User: The target is a soluble P-type ATPase from Legionella, possibly one domain of it: MGHSMIKVNIPGFTDLTIHDVILDYNGTLAVDGLLITGVASELIELSKKVTIHVVTGDSLGTAKSELQGIPCNVLIVPPMEQGLAKQNYLQKLNAKETVSIGNGRNDQQVMKDSAVGILILGKEGTAVEALNAADIVVSNIFDAINLLQHPNRLLSTLRS

The starting design is a 78-residue minibinder: SRLEELQTKLRGLLEFLVRYYKGRKSDEQIEETTREINEALATGNADKIEAEIRKQYKDLMDFFYDEFQREIRGEPPQ

A model of the two together, with the target as the first chain:
């Protein structure tokens, strides 16, 4: 139960201690319901440092099945208001110690309220409002996870 | 209309909650949730229906968080 935290001092931005990561499933960890190849091992390694929360509207259990064996909390929410679900869940966590990672659909407030909002530019396109709300933009989930695993990359990206 | 959209959302939310809470909450707790939602729908008032939607999402996330906290403390489910 002991988690190592991710800590970094970022001049011009807040000092970060990260305990929690909120992730979307489809469009972030998965394509057509199936985990992106290589993501499972990255999530397992990340889970050694932080608590991972995966938000999905998939009531059929596909996300739970695909994430089996990965230490993470899977939140199955009604699919039409996932942004509202994430906002309420962030309020239960310490928002100042939480990173939100997603593809930007209806995530603008969660990205803004989290300590760090990371937007993944996918093939599906991204709303401009999400781009404006994010602190960091990356092209894929592996780059997002690598930022958390290598705090010097966070420092280089966020410092003013 | 806004009212019709909110009514559709809240009815759909009720269907999700009843299915999801089955086996996770008592029948009495599920009936209370059902009654609360039906009371909001009966008002025919968009603001009250929207408020009920927001309350039910908050309660659902509170439920997830509480179950997660019990799990990490090693406590059995309720």
């Amino acid at each position: 139960m002991g988690h190592s935290m991710i800590k970094v001092n970022i001049p011009g931005f807040t000092d970060l201690t990260i305990h929690d990561v909120i992730l979307d499933y489809n469009g972030t960890l998965a394509v057509d319901g199936l985990l992106i190849t290589g993501v499972a091992s990255e999530l397992i390694e990340l889970s050694k440092k932080v608590t991972i929360h995966v938000v999905t509207g998939d009531s059929l259990g596909t996300a739970k099945s695909e994430l089996q064996g990965i230490p993470c909390n899977v939140l199955i929410v009604p699919p039409m208001e996932q942004g509202l679900a994430k906002q309420n869940y962030l309020q239960k966590l310490n928002a100042k110690e939480t990173v939100s990672i997603g593809n930007g659909r209806n995530d603008q407030q969660v990205m803004k309220d989290s300590a760090v909002g990371i937007l993944i530019l996918g093939k599906e396109g991204t709303a401009v409002e999400a781009l404006n709300a994010a602190d960091i933009v990356v092209s894929n989930i592996f780059d997002a996870i690598n930022l958390l695993q290598h705090p010097n990359r966070l420092l280089s990206t966020l410092r003013s | 209309s806004r009212l019709e959209e909110l009514q559709t959302k809240l009815r759909g939310l009720l269907e999700f909650l009843v299915r999801y809470y089955k086996g996770r909450k008592s029948d009495e707790q599920i009936e209370e949730t059902t009654r609360e939602i039906n009371e909001a729908l009966a008002t025919g008032n968009a603001d009250k229906i929207e408020a009920e939607i927001r309350k039910q999402y908050k309660d659902l996330m509170d439920f997830f968080y509480d179950e997660f906290q019990r799990e990490i403390r090693g406590e059995p489910p309720q």

How does it sit on the target?

Model: All structures and binding outcomes here are computed predictions, so experiments might show something different.

The binder's third helix supplies most of the interface. Its Tyr57, Leu60, Met61, Phe64, Tyr65 and Phe68 cover a target helix and the neighboring loops and strands, while its Asp62 forms a salt bridge with target Lys92. From the binder's first helix, Leu13 and Phe16 meet target Pro78, and Lys9 pairs with target Glu81.

User: Call the best binder so far the parent. Is the Tyr65Trp candidate worth pursuing for binding?

Model: No, it is predicted to bind far worse. Binder Tyr65 nestles against target Tyr89, Lys92 and Leu93, and with tryptophan no reliable complex emerges. The larger ring may not fit there.

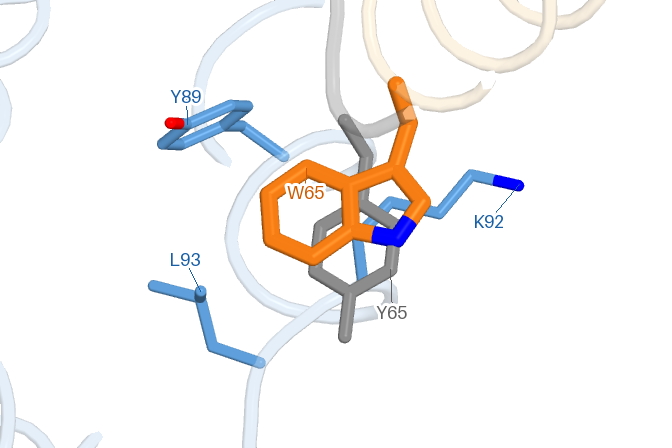
Tyr65Trp, with the old side chain in gray, the new one in orange, and target Tyr89, Lys92 and Leu93 in blue. Here and below, any dashes link polar atoms that lie close in one sampled model; the text goes by what most predictions agree on, which may be fewer bonds.

User: True or false: Phe68Trp would cost the binder some of its binding.

Model: False; it gains predicted binding and becomes the parent. Both rings rest on target Thr51, His53 and Asn73, but the broader indole may cover these strands better. Binder Tyr57 also gains a hydrogen bond to the backbone of target Met80.

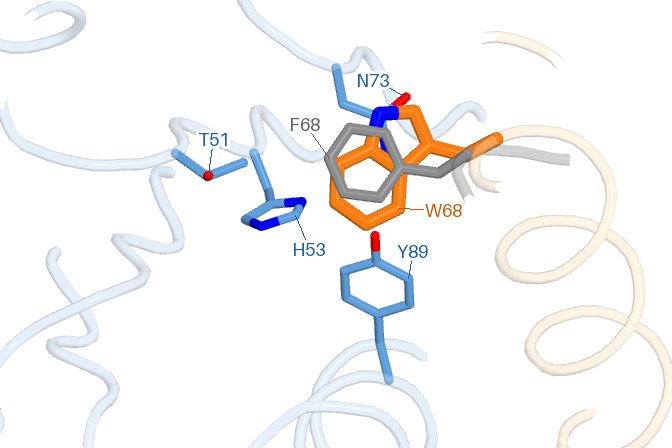
Phe68Trp beside target Thr51, His53, Asn73 and Tyr89.

User: Is Trp68Thr likely to make the binder stickier?

Model: No, it is expected to be far less sticky. The binder no longer docks convincingly, probably because threonine is too small to span the strand surface that tryptophan covers.

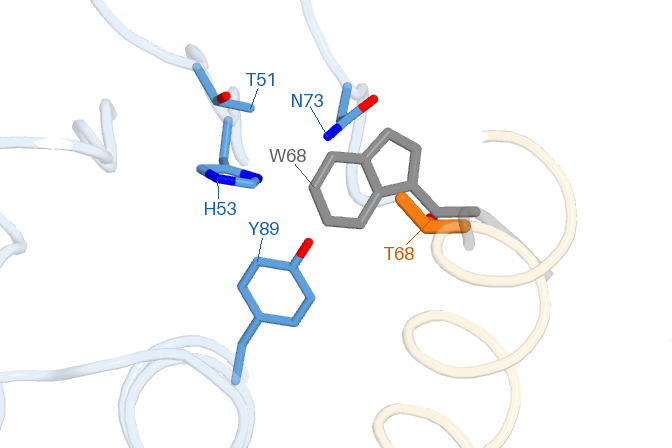
Trp68Thr with target Thr51, His53, Asn73 and Tyr89.

User: Is Phe16Leu + Tyr57Phe + Met61Arg an improvement or a regression over the parent?

Model: A large predicted regression, with no dependable pose. Binder Met61 lies among target Val77, Ala85, Asn88 and Tyr89, where burying arginine's charge could be costly. But the binder also loses a ring at 16 and a hydroxyl at 57, so no single edit takes the blame.

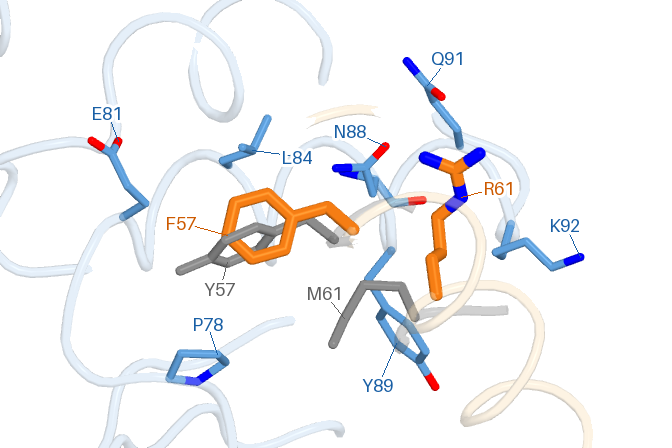
Tyr57Phe + Met61Arg laid onto the parent's pose, near target Pro78, Leu84, Asn88 and Tyr89.

User: Does binding get worse or better with Lys9Arg?

Model: Far worse, according to the prediction. Binder Lys9 forms a salt bridge with target Glu81, and although arginine keeps the charge, the binder's placement becomes uncertain. Charge alone seems insufficient.

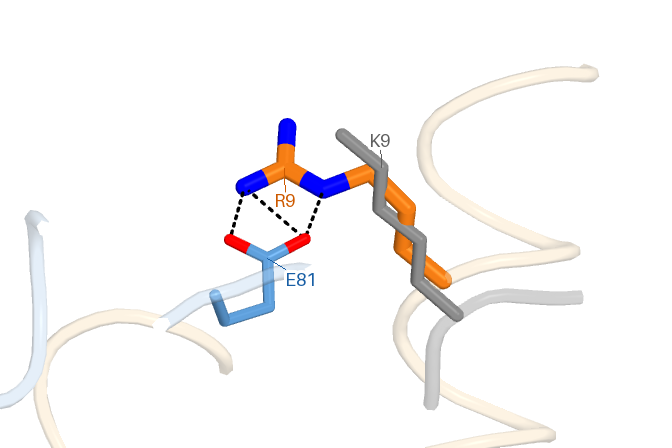
Lys9Arg beside target Glu81.

User: Is Arg54Val worse at binding than the parent?

Model: Yes, it is modelled as far worse, without a trustworthy complex. Binder Arg54 only grazes target Leu84, so contacts don't explain this. Valine's low helix propensity might contribute.

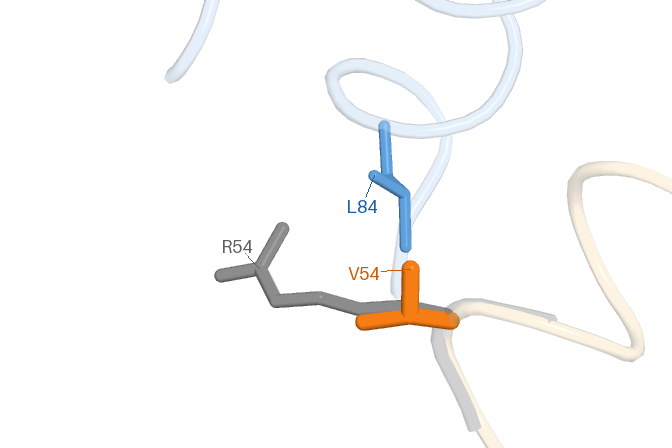
Arg54Val beside target Leu84.

User: Is Tyr65Gln worth pursuing?

Model: No, its computed binding is far worse, and its pose is unsettled. Glutamine lacks the ring that lies against target Tyr89, Lys92 and Leu93. Since tryptophan also fares badly, this site appears to prefer tyrosine's particular size and shape.

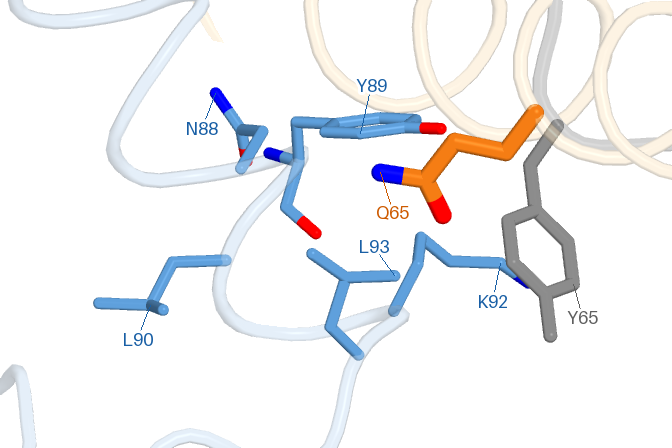
Tyr65Gln laid onto the parent's pose, near target Tyr89, Lys92 and Leu93.

User: True or false: Lys9His would cost some binding.

Model: True, much of the predicted binding is lost, along with any clear docking position. Histidine is shorter than lysine and mostly neutral, so it probably cannot replace the salt bridge to target Glu81.

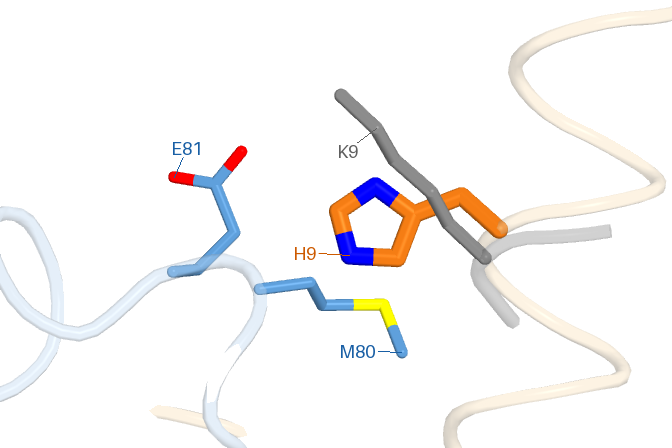
Lys9His with target Met80 and Glu81.

User: Is Phe64Asp likely to make the binder stickier?

Model: No, it is predicted to be far less sticky, with no stable placement evident. Binder Phe64 leans on target Leu75, and aspartate would put a charge against that greasy side chain, a plausible penalty.

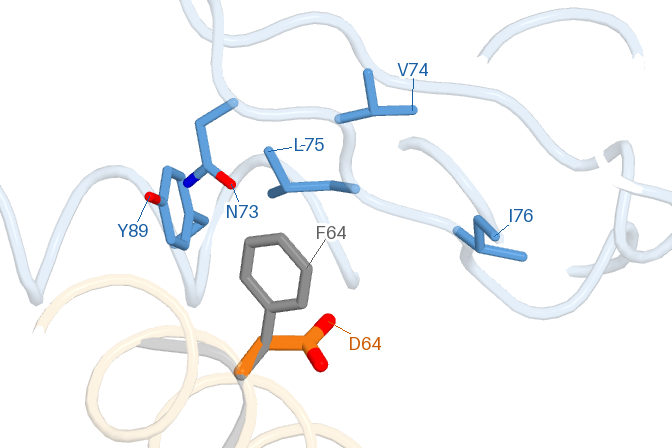
Phe64Asp laid onto the parent's pose, near target Asn73, Leu75 and Ile76.

User: Is Asp62Asn an improvement or a regression?

Model: A regression in computed binding. Asparagine still touches target Lys92 but loses aspartate's salt bridge. The two side chains are similar in shape, which suggests that the charge matters.

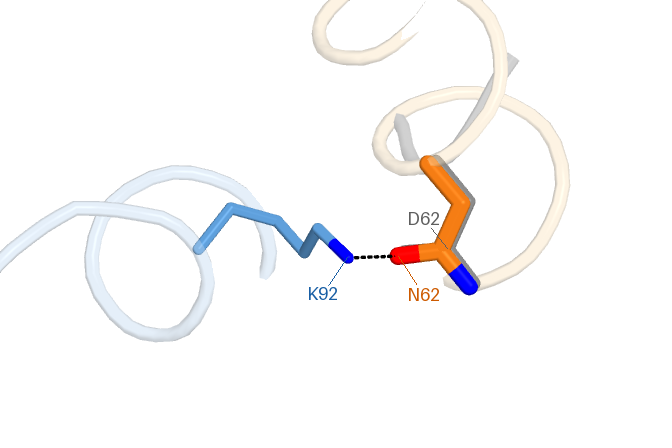
Asp62Asn beside target Lys92.

User: Does binding get worse or better with Arg54Lys?

Model: Most likely neither; the prediction is about level, and the parent stays. Lysine brushes target Leu84 as lightly as arginine does, consistent with a conservative swap at the rim. Binder Lys9 adds packing against target Glu81, without evident benefit.

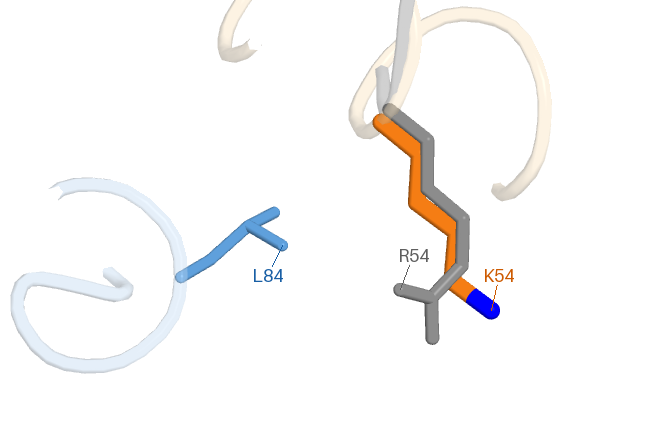
Arg54Lys beside target Leu84.

User: Is Lys58Met worse at binding than the parent?

Model: Yes, it is predicted to be far worse, and the binder cannot be placed reliably. Binder Lys58 hardly reaches target Asn88, so the contacts leave this loss unexplained.

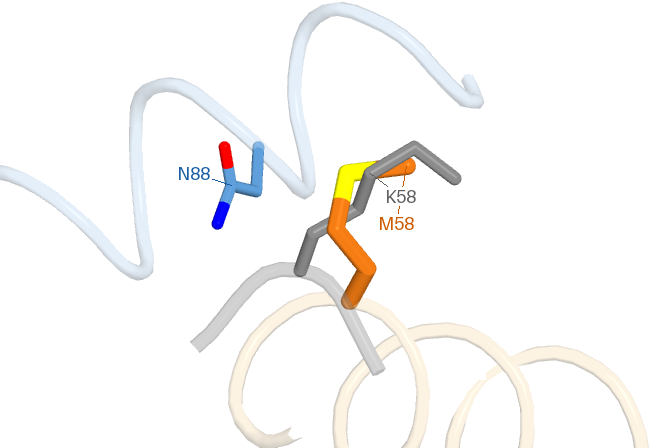
Lys58Met beside target Asn88.

User: Is Tyr57Ile worth pursuing?

Model: Yes, it is predicted to bind far better and becomes the parent. Isoleucine keeps tyrosine's contacts with target Pro78, Glu81, Leu84 and Ala85, though the hydrogen bond to the target's Met80 backbone goes. Binder Leu13, Arg54 and Lys58 now press against target Met80, Leu84 and Asn88, respectively. The smaller side chain may let both helices settle closer.

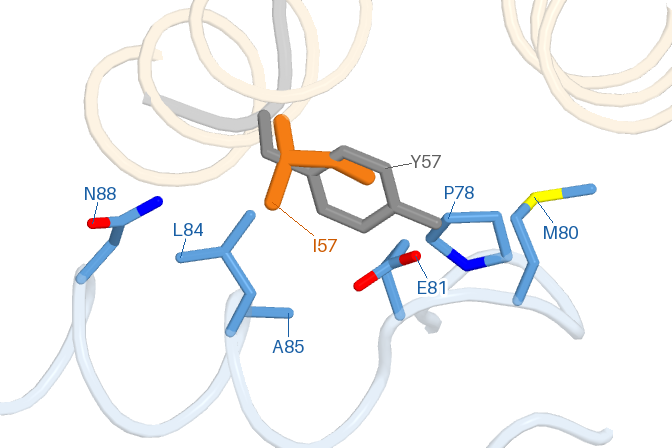
Tyr57Ile among target Pro78, Met80, Glu81, Leu84 and Ala85.

User: True or false: Phe16Trp + Arg35Lys + Phe64Met would cost some binding.

Model: False; modelled binding improves, and this candidate is the new parent. Binder Trp16 offers a larger ring to the same target residues, Ile76, Val77 and Pro78. Binder Met64 keeps target Leu75 but drops the parent's contact with Ile76, while binder position 35 has no lasting contact before or after. The larger ring may help, but its effect isn't isolated.

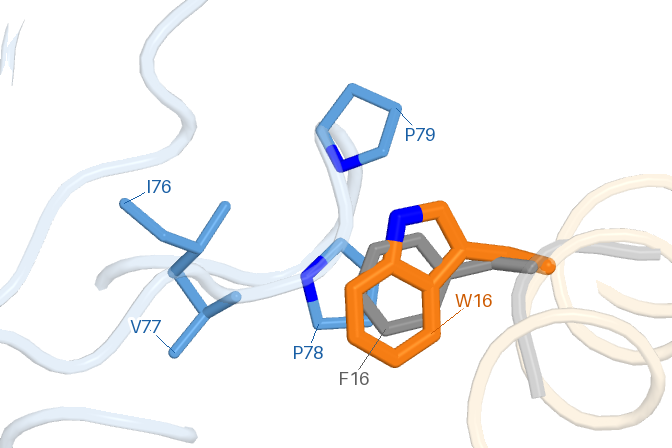
Phe16Trp with target Ile76, Val77, Pro78 and Pro79.

User: Is Trp16Phe + Ile57Tyr + Trp68Phe likely to make the binder stickier?

Model: No, it is expected to be far less sticky. Both phenylalanines keep the tryptophans' partners, and binder Tyr57 adds contact with target Pro78 and a hydrogen bond to the target's Glu81 backbone. Yet binder Leu13 and Arg54 lose their packing against target Met80 and Leu84. That fits tyrosine holding the surfaces apart, though the smaller rings may also contribute.

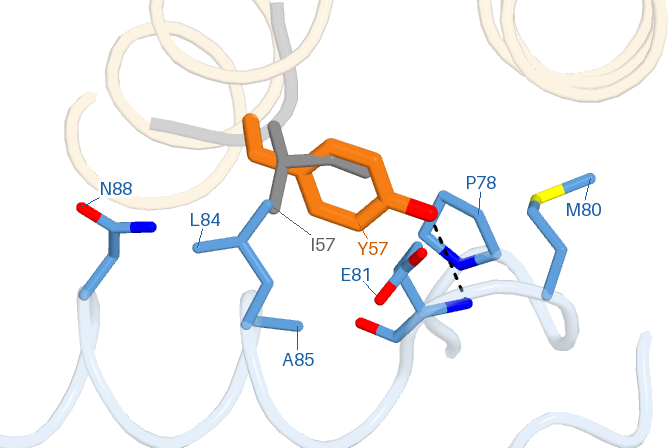
Ile57Tyr among target Pro78, Met80, Glu81 and Leu84.

User: Is Lys9Leu + Ile57Pro + Asp66Leu an improvement or a regression?

Model: A large regression in predicted binding, with no credible docked arrangement. Binder Leu9 cannot form the salt bridge to target Glu81, and proline could distort the helix where binder Ile57 meets target Leu84 and Ala85. Binder Asp66 only skims target Lys92. The three effects can't be separated.

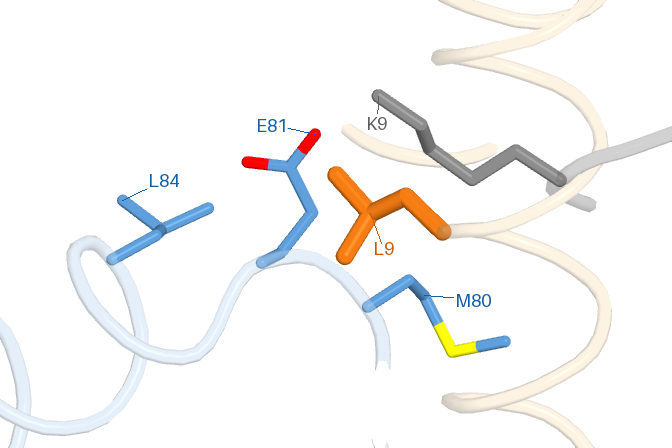
Lys9Leu laid onto the parent's pose, near target Met80, Glu81 and Leu84.

User: Does binding get worse or better with Arg54Leu + Asp62Asn + Met64Gln?

Model: Most likely neither; computed binding is about equal, so the parent stays. Binder Leu54 keeps target Leu84, while binder Gln64 keeps target Leu75 and adds Ile76, hydrogen-bonding to its backbone. Binder Trp16, Tyr20 and Ile57 also pick up target Pro79, Ile76 and Pro78, respectively. However, binder Asn62 loses the salt bridge to target Lys92, and binder Tyr65 loses target Leu93. Gains and losses may cancel.

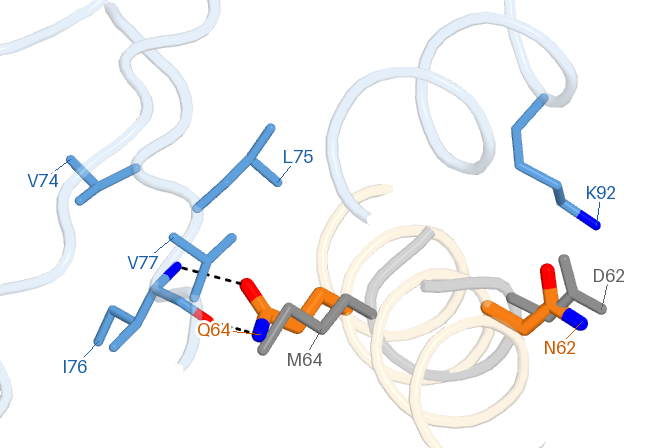
Asp62Asn + Met64Gln with target Leu75, Ile76 and Lys92.

User: Which design is best overall?

Model: The one carrying Phe16Trp + Arg35Lys + Tyr57Ile + Phe64Met + Phe68Trp. Its interface is confidently modelled, and it is predicted to bind far better than the start. Its sequence is: SRLEELQTKLRGLLEWLVRYYKGRKSDEQIEETTKEINEALATGNADKIEAEIRKQIKDLMDFMYDEWQREIRGEPPQ

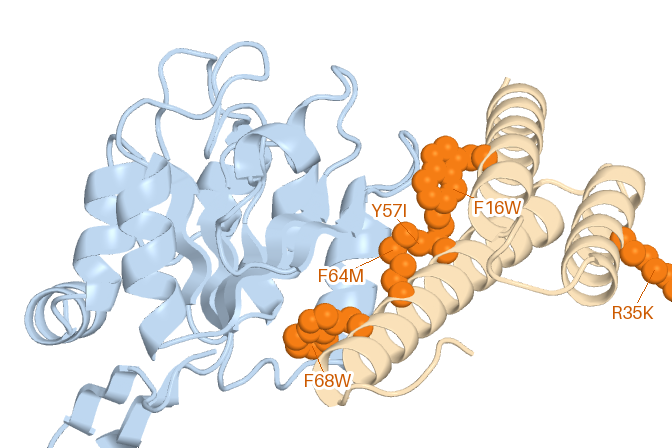
The final complex, with the target in pale blue, the binder in pale orange, and side chains that differ from the start as orange spheres.

User: What does this target want from a binder?

Model: The predictions favor a close-fitting hydrophobic face flanked by salt bridges. On the binder, that means compact isoleucine at 57 against target Leu84 and Ala85, broad tryptophan at 68 over the target's strands, and tyrosine at 65 against target Tyr89. Binder Leu13, Trp16, Leu60 and Met61 pack around the target's Val77 and Pro78, though their individual contributions are untested. Binder Lys9 and Asp62 supply the charges for target Glu81 and Lys92.

Binder position 64 appears to accept phenylalanine, methionine or glutamine, and 54 accepts arginine, lysine or leucine, although methionine, glutamine and leucine are seen only alongside other edits.

The predictions disfavor threonine at binder position 68, aspartate at 64, valine at 54, methionine at 58, and the tested replacements for binder Lys9 and Tyr65. Arginine at 61 and proline at 57 also look risky, on evidence from combined edits. Overall, they favor snug packing across both helices over keeping a single hydrogen bond.